# Tuning a nanobody against RNA 2',3'-cyclic phosphodiesterase

The target is RNA 2',3'-cyclic phosphodiesterase from Amycolatopsis: MTLFSALIPPDRVLDQVAAALGTPGGEGFRWSPREDWHVTLGFYGADDPAGRGDWLAGRLAGAGPLDLRLEKAATFPGVLWLSVSGTGLHELALRAGAESEGRPYVAHLTLARFPRDRPDAASAWEERLAGFTSETWTATEAVLMSSDREQGVSRYRVIRSYALNHARD

The starting nanobody is: QVKLEESGGGLVQAGRSLRLSCAASEHLDKGNYMGWFRQAPGKERESVAVILLRNGFTSYADSVKGRFTISRDNAKKTLYLQMNSLKPEDTAVYYCAAYYYDEDNKISWGQGTQVTVSS

A model of the two together, with the target as the first chain:
Amino acid sequence: MTLFSALIPPDRVLDQVAAALGTPGGEGFRWSPREDWHVTLGFYGADDPAGRGDWLAGRLAGAGPLDLRLEKAATFPGVLWLSVSGTGLHELALRAGAESEGRPYVAHLTLARFPRDRPDAASAWEERLAGFTSETWTATEAVLMSSDREQGVSRYRVIRSYALNHARD
Amino acid sequence: QVKLEESGGGLVQAGRSLRLSCAASEHLDKGNYMGWFRQAPGKERESVAVILLRNGFTSYADSVKGRFTISRDNAKKTLYLQMNSLKPEDTAVYYCAAYYYDEDNKISWGQGTQVTVSS
Repeated sequence: MTLFSALIPPDRVLDQVAAALGTPGGEGFRWSPREDWHVTLGFYGADDPAGRGDWLAGRLAGAGPLDLRLEKAATFPGVLWLSVSGTGLHELALRAGAESEGRPYVAHLTLARFPRDRPDAASAWEERLAGFTSETWTATEAVLMSSDREQGVSRYRVIRSYALNHARD
Repeated sequence: QVKLEESGGGLVQAGRSLRLSCAASEHLDKGNYMGWFRQAPGKERESVAVILLRNGFTSYADSVKGRFTISRDNAKKTLYLQMNSLKPEDTAVYYCAAYYYDEDNKISWGQGTQVTVSS
């Protein structure tokens, strides 16, 4: 069972993303379905959900709510994504174990994957979404998610939720 | 394997500026990410600033946003961190890091440079 922690934007923000995308397309693109859209905090790989869930509860204890916004598109190799801004997001990701392997946390919401050997394939989407900005929302909950392949199809499920309760900071 | 060497650290009074440099043994455009990390005594290493080398996207830790600027000079194979309005809490060892080609934990690290900010 592959585990990660995440923030899930509310439906009204995801509606704004869907409206900005219109009819997604492009040769070799694999678009993330709307139900999979999320902002990862920490990635745990294959792990025990009960043990990781308890660990995460301890790490997030006293974390408060965050005001977040989705912004312009950018890319990693083979990945098209929207940037995420908000004070405290980097710290929350560190609490959730981001950067434990030394890789910098870059807050993002993945829109699509595309062939790595075509690095400019997403340039038109980057241009279309250069001015994108969502409304600001307040994140009051983080989730522990599983990602499992069943019959060749990946499926994300919320395993556990955690209130982001500022009063405990 | 890219080799990274930091310079420009030292002792500085609060409110002053330093510029850190990171010389790379390879062209920066072969990299995916480069960044600056810091580690204060008794704390975990954390990213301070990152730049995506293909498109120039930058991201900063909240504690340094507006005060620090990451930049690069591709011709000199050098990454920079301009640190303005330094505070005692910025005291740490600063490390340059580079990821090349993907996210498979192929991270190259510099040796670190000490920055000490006195009040």

The target site includes a strand surface carrying F76 and W81, and a loop carrying G102, R103 and P104. The binder meets it with its framework and its three variable loops, CDR1 to CDR3. Numbering is sequential along each chain, and all mutations are in the binder.

Every structure and binding effect here is computed, not measured. Each design is built on the running best and compared with it, and mutations carry forward only when it ranks higher.

## 1. Y33R + R54Y + Y99A + E103M

What happens when all three CDRs change together?

Result: The design ranks far lower. Binder R54 loses the charge that pairs with target D120, and Y99 loses the ring that rests on target R103. Either could matter, but the variant cannot be placed reliably, so the cause stays open.

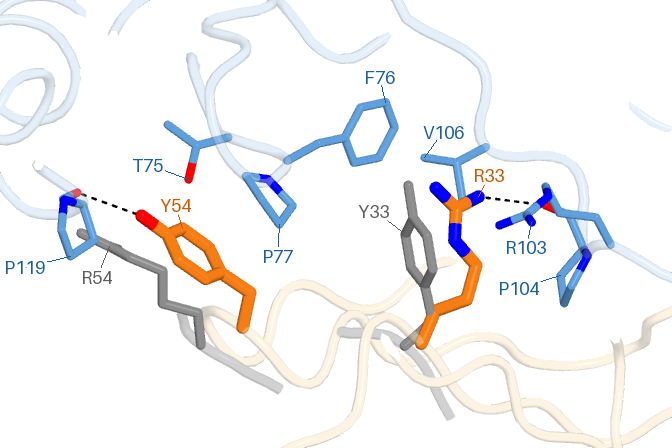
R54Y and Y33R near target F76, R103 and P119, with old side chains gray, new ones orange and target residues blue. These views use one predicted model apiece and draw its polar contacts as dashes; the discussion ignores those that don't recur across predictions.

## 2. I107N

How does an amide compare with a hydrophobic side chain late in CDR3?

Result: It ranks higher and becomes the running best. Binder I107 lies against target G102 and R103, whereas N107 only grazes R103. Since contact decreases, the benefit may come from a polar group suiting this charged neighborhood.

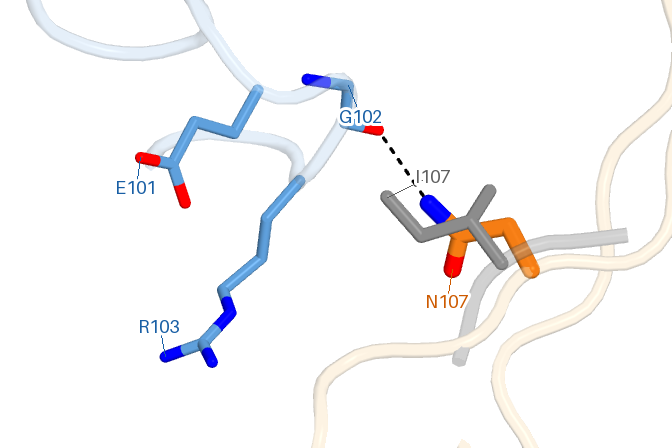
I107N beside target E101, G102 and R103.

## 3. V50T + L52G + Y101A + N105K

What follows from these paired mutations in CDR2 and CDR3?

Result: This combination ranks far lower. In the running best, V50 touches target P104, L52 meets target F76 and W81, and Y101 meets target P77 and R116. Removing so much nonpolar surface plausibly hurts, though there is no dependable model of the new complex.

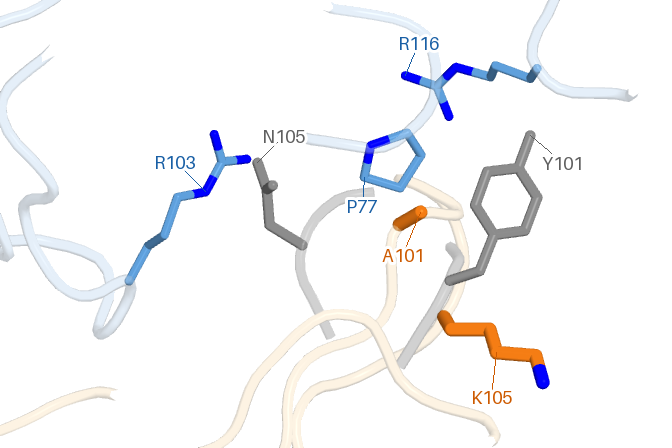
Y101A and N105K, laid onto the earlier pose, near target P77, R103 and R116.

## 4. Y99F

Does removing a hydroxyl from this CDR3 ring matter?

Result: The design ranks higher, so F99 joins N107 in the running best. Where tyrosine only brushes target R103, phenylalanine settles against G102, R103 and P104. The plain ring seems to fit that loop more closely. Binder F57 also gains contact with target A74.

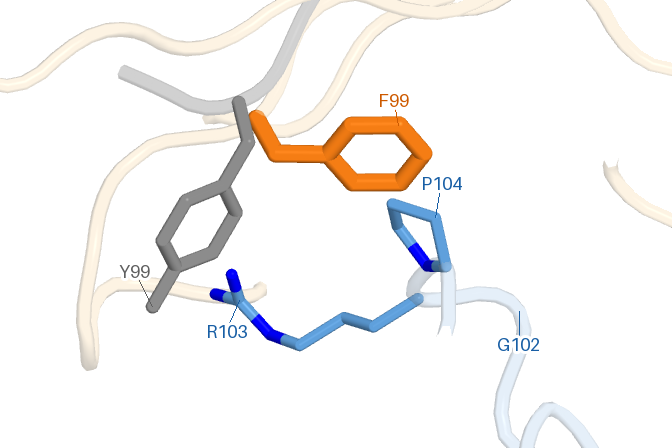
Y99F beside target G102, R103 and P104.

## 5. Y101F

What does the same swap do two positions along?

Result: The rank hardly moves, and Y101 stays. Phenylalanine keeps the packing against target F76 and P77, but loses target V79 and a backbone hydrogen bond to target R116. The hydroxyl appears dispensable.

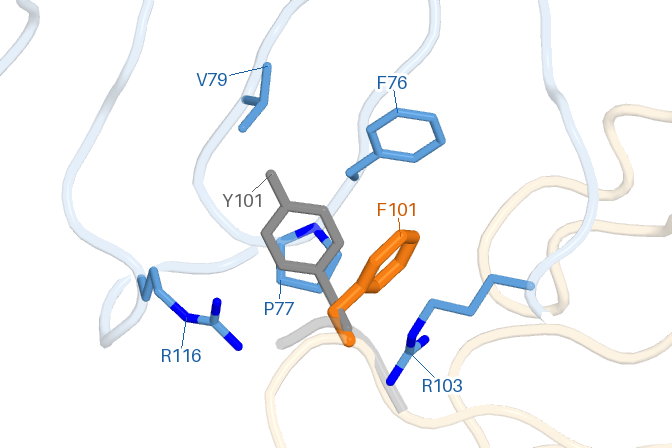
Y101F among target F76, P77, V79 and R116.

## 6. N107V

How does valine fare in place of the CDR3 asparagine?

Result: Valine ranks lower. The light touch on target R103 disappears, as do binder D104's salt bridge to R103, D62's packing with target T87 and Y101's backbone hydrogen bond to target R116. With design 2, this suggests that branched hydrophobic residues suit position 107 poorly.

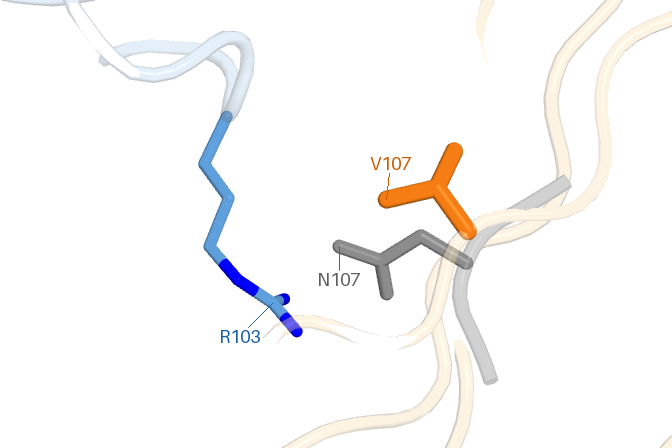
N107V near target R103.

## 7. G31F + F99Y + Y101F + N107V

What if a new CDR1 ring accompanies three CDR3 swaps?

Result: The set ranks lower. Binder F31 finds no lasting partner, and F101 retains only target P77, although Y99 adds a hydrogen bond to the backbone of target G102. Both Y99 and V107 are disfavored in single comparisons, so they may contribute here.

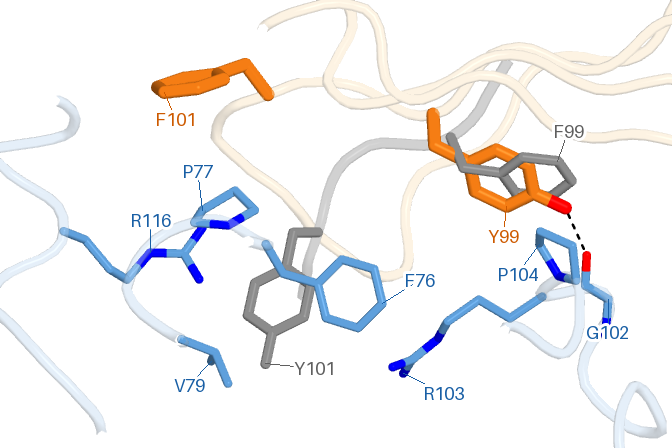
F99Y and Y101F near target P77, G102, R103 and P104.

## 8. F57D

Can an acid stand in for this CDR2 ring?

Result: Aspartate ranks far lower. Binder F57 spreads across target K72, A74, W81 and S83, while D57 offers only a salt bridge to K72. Binder N55 also loses its hydrogen bond to target E126. A charge pair apparently cannot replace broad packing on these strands.

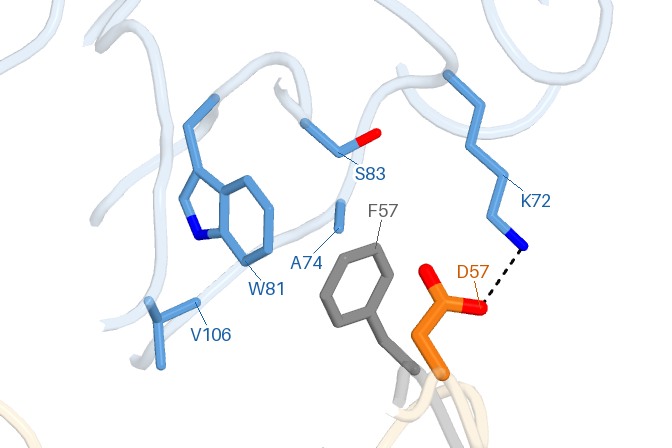
F57D facing target K72, A74, W81 and S83.

## 9. G31S

What does a small polar side chain do in CDR1?

Result: The two rank about level, and G31 remains. Glycine scarcely reaches target P77, and serine makes no stable contact, suggesting a peripheral position. Binder Y101 loses its contacts with target V79 and R116 at no evident cost.

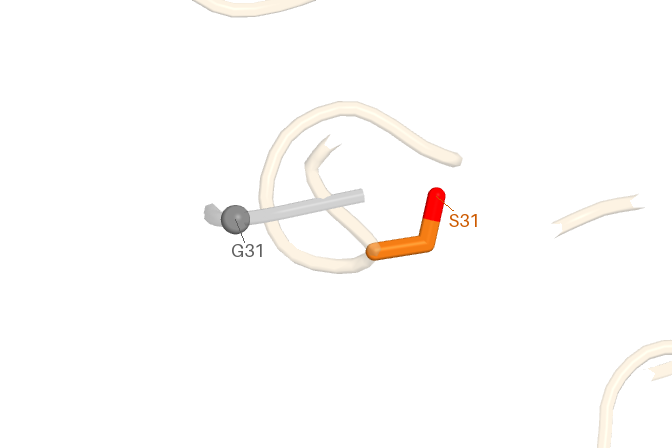
G31S, with the old binder laid onto the new pose and no target residue close enough to draw.

## 10. V50E + F57E + S59L + E103Q

How do two acids and a leucine in CDR2 fare alongside a CDR3 amide?

Result: They rank far lower, and no trustworthy pose emerges. Charges replace binder V50, which sits on target P104, and F57, which covers the patch around target W81. Burying acids is costly, a likely explanation that this combination cannot isolate.

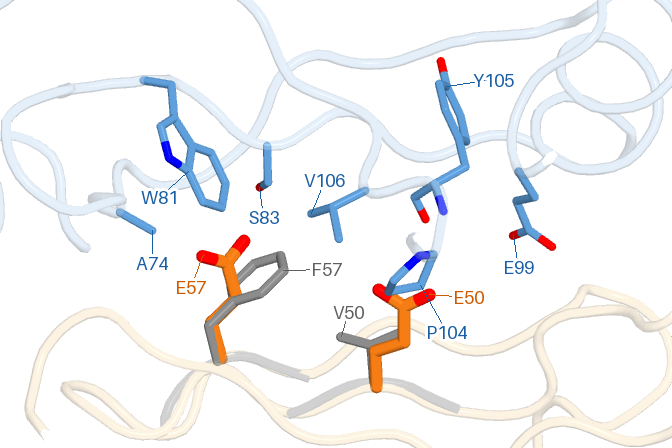
F57E and V50E, laid onto the earlier pose, near target W81, E99 and P104.

## 11. Y101L + D104Y + K106R + N107V

What comes of changing CDR3 at four positions?

Result: The design ranks far lower. Binder L101 keeps target P77 and R116 but loses F76 and V79. Binder Y104 gives up the salt bridge to target R103, which R106 and V107 merely skim. Losing the ring at 101 may compound the valine's cost, but the effects cannot be separated.

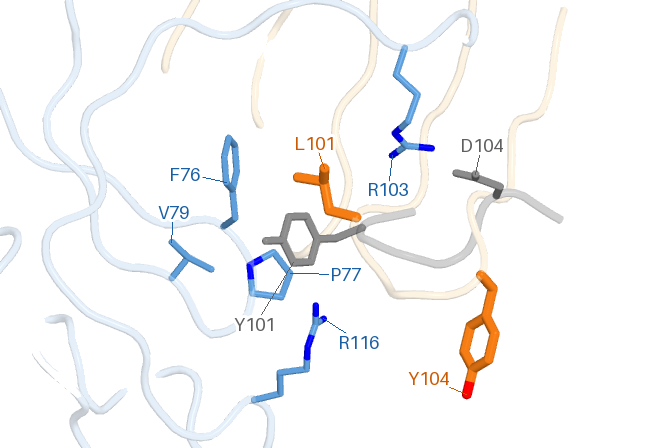
Y101L and D104Y near target F76, P77, V79 and R103.

## 12. N107Q

Does the length of this CDR3 amide matter?

Result: Glutamine ranks about the same, so N107 is kept. Q107 reaches the backbone of target E101 with a hydrogen bond, while binder D104's salt bridge to target R103 disappears. Polarity seems more important here than any particular contact.

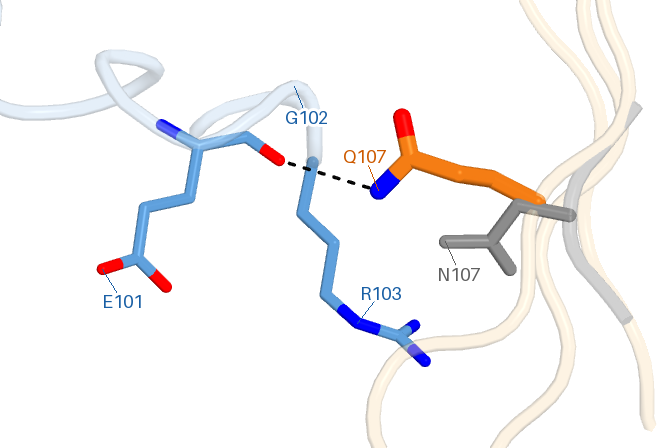
N107Q beside target E101, G102 and R103.

## 13. L52A

What happens when the leucine at this CDR2 position becomes alanine?

Result: Alanine ranks far lower. Binder L52 presses against target F76 and W81, and a methyl group is too short to stay in touch with either. This single mutation points to that hydrophobic contact as an anchor.

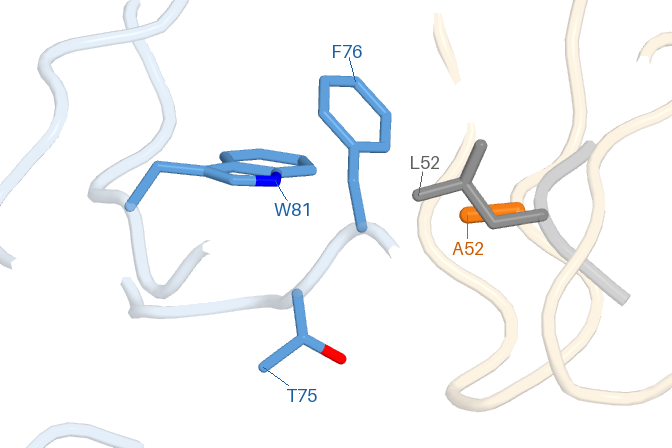
L52A facing target T75, F76 and W81.

## 14. N32D + Y33M + Y100I + Y101F

How do neighboring pairs of mutations in CDR1 and CDR3 play out?

Result: This design ranks higher and takes over as the running best. Binder D32 picks up target P77, and M33 keeps target P104. The hydrogen bonds from binder positions 33 and 100 to target R103 vanish, with I100 barely reaching it. Instead, binder F101 and N105 lie against that arginine, and F101 still meets target F76, P77 and R116.

Salt bridges from binder D102 and D104 also go. Packing may be compensating for lost polar contacts, but no mutation can take sole credit, and Y101F alone is neutral in design 5.

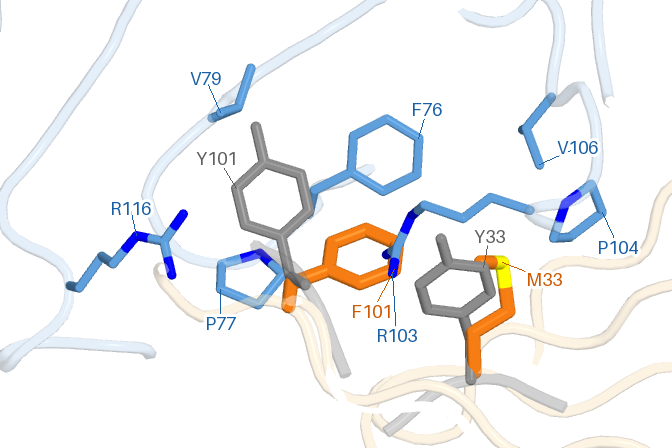
Y101F and Y33M among target F76, P77, R103 and P104.

## 15. L52F

How does a ring compare with leucine at this CDR2 position?

Result: Phenylalanine ranks lower. It keeps target F76 and W81 and adds V106. Elsewhere, binder F37 gains target G102 and binder N105 leaves target R103. These contacts do not clearly explain the drop, though the ring may be too bulky.

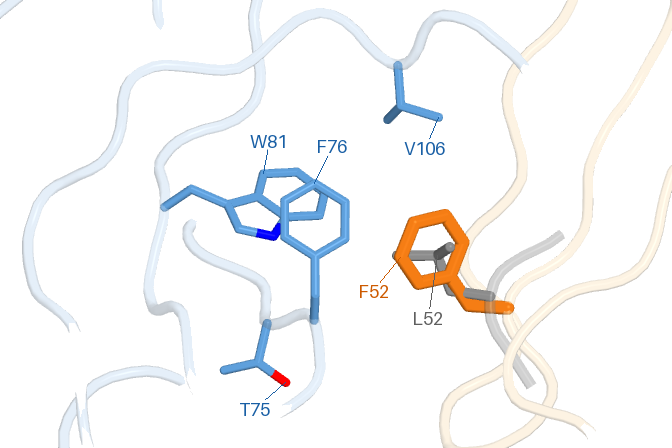
L52F beside target F76, W81 and V106.

## 16. N55K

What does an added positive charge do in CDR2?

Result: The rank is essentially unchanged, and N55 stays. Asparagine hydrogen-bonds to target E126, while lysine forms a salt bridge with it and a hydrogen bond to target S123. The cost of desolvating and ordering a long side chain may offset these additions.

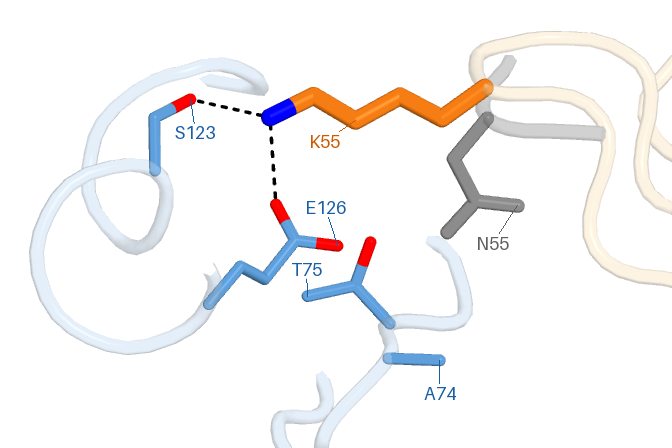
N55K near target S123 and E126.

## What this target wants from a binder

The overall best is design 14, which ranks far higher than the start: QVKLEESGGGLVQAGRSLRLSCAASEHLDKGDMMGWFRQAPGKERESVAVILLRNGFTSYADSVKGRFTISRDNAKKTLYLQMNSLKPEDTAVYYCAAFIFDEDNKNSWGQGTQVTVSS

It carries N32D + Y33M + Y99F + Y100I + Y101F + I107N.

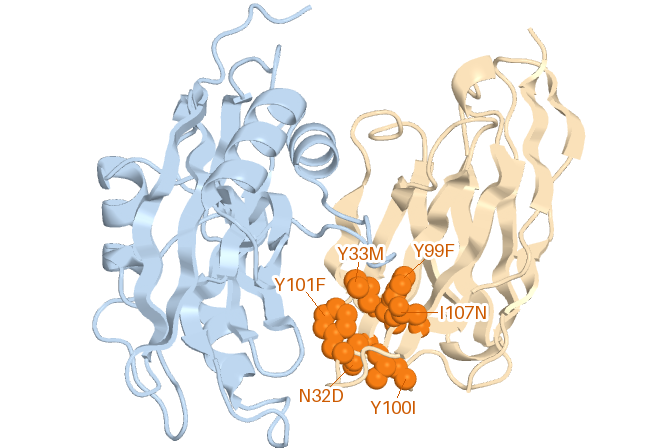
The final complex, with the target pale blue, the binder pale orange and side chains that differ from the start as orange spheres.

On the target's strands, the predictions favor fitted hydrophobic side chains: leucine at binder position 52 against target F76 and W81, and phenylalanine at 57 across target K72, A74, W81 and S83. Near the target's G102 to P104 loop, they favor phenylalanine over tyrosine at binder position 99 and an amide at 107. Either ring serves at binder position 101, beside target F76 and P77.

The modelled interface also uses binder M33, F37 and V50 around target P104, S47 hydrogen-bonded to target H90 and E99, and R54 paired with target D120 and E126. None of these binder positions is tested alone.

The predictions argue against an acid at 57, alanine or a bulky ring at 52, and branched hydrophobic residues at 107. An added salt bridge or hydrogen bond does not by itself raise predicted affinity, so weigh it against the packing it replaces.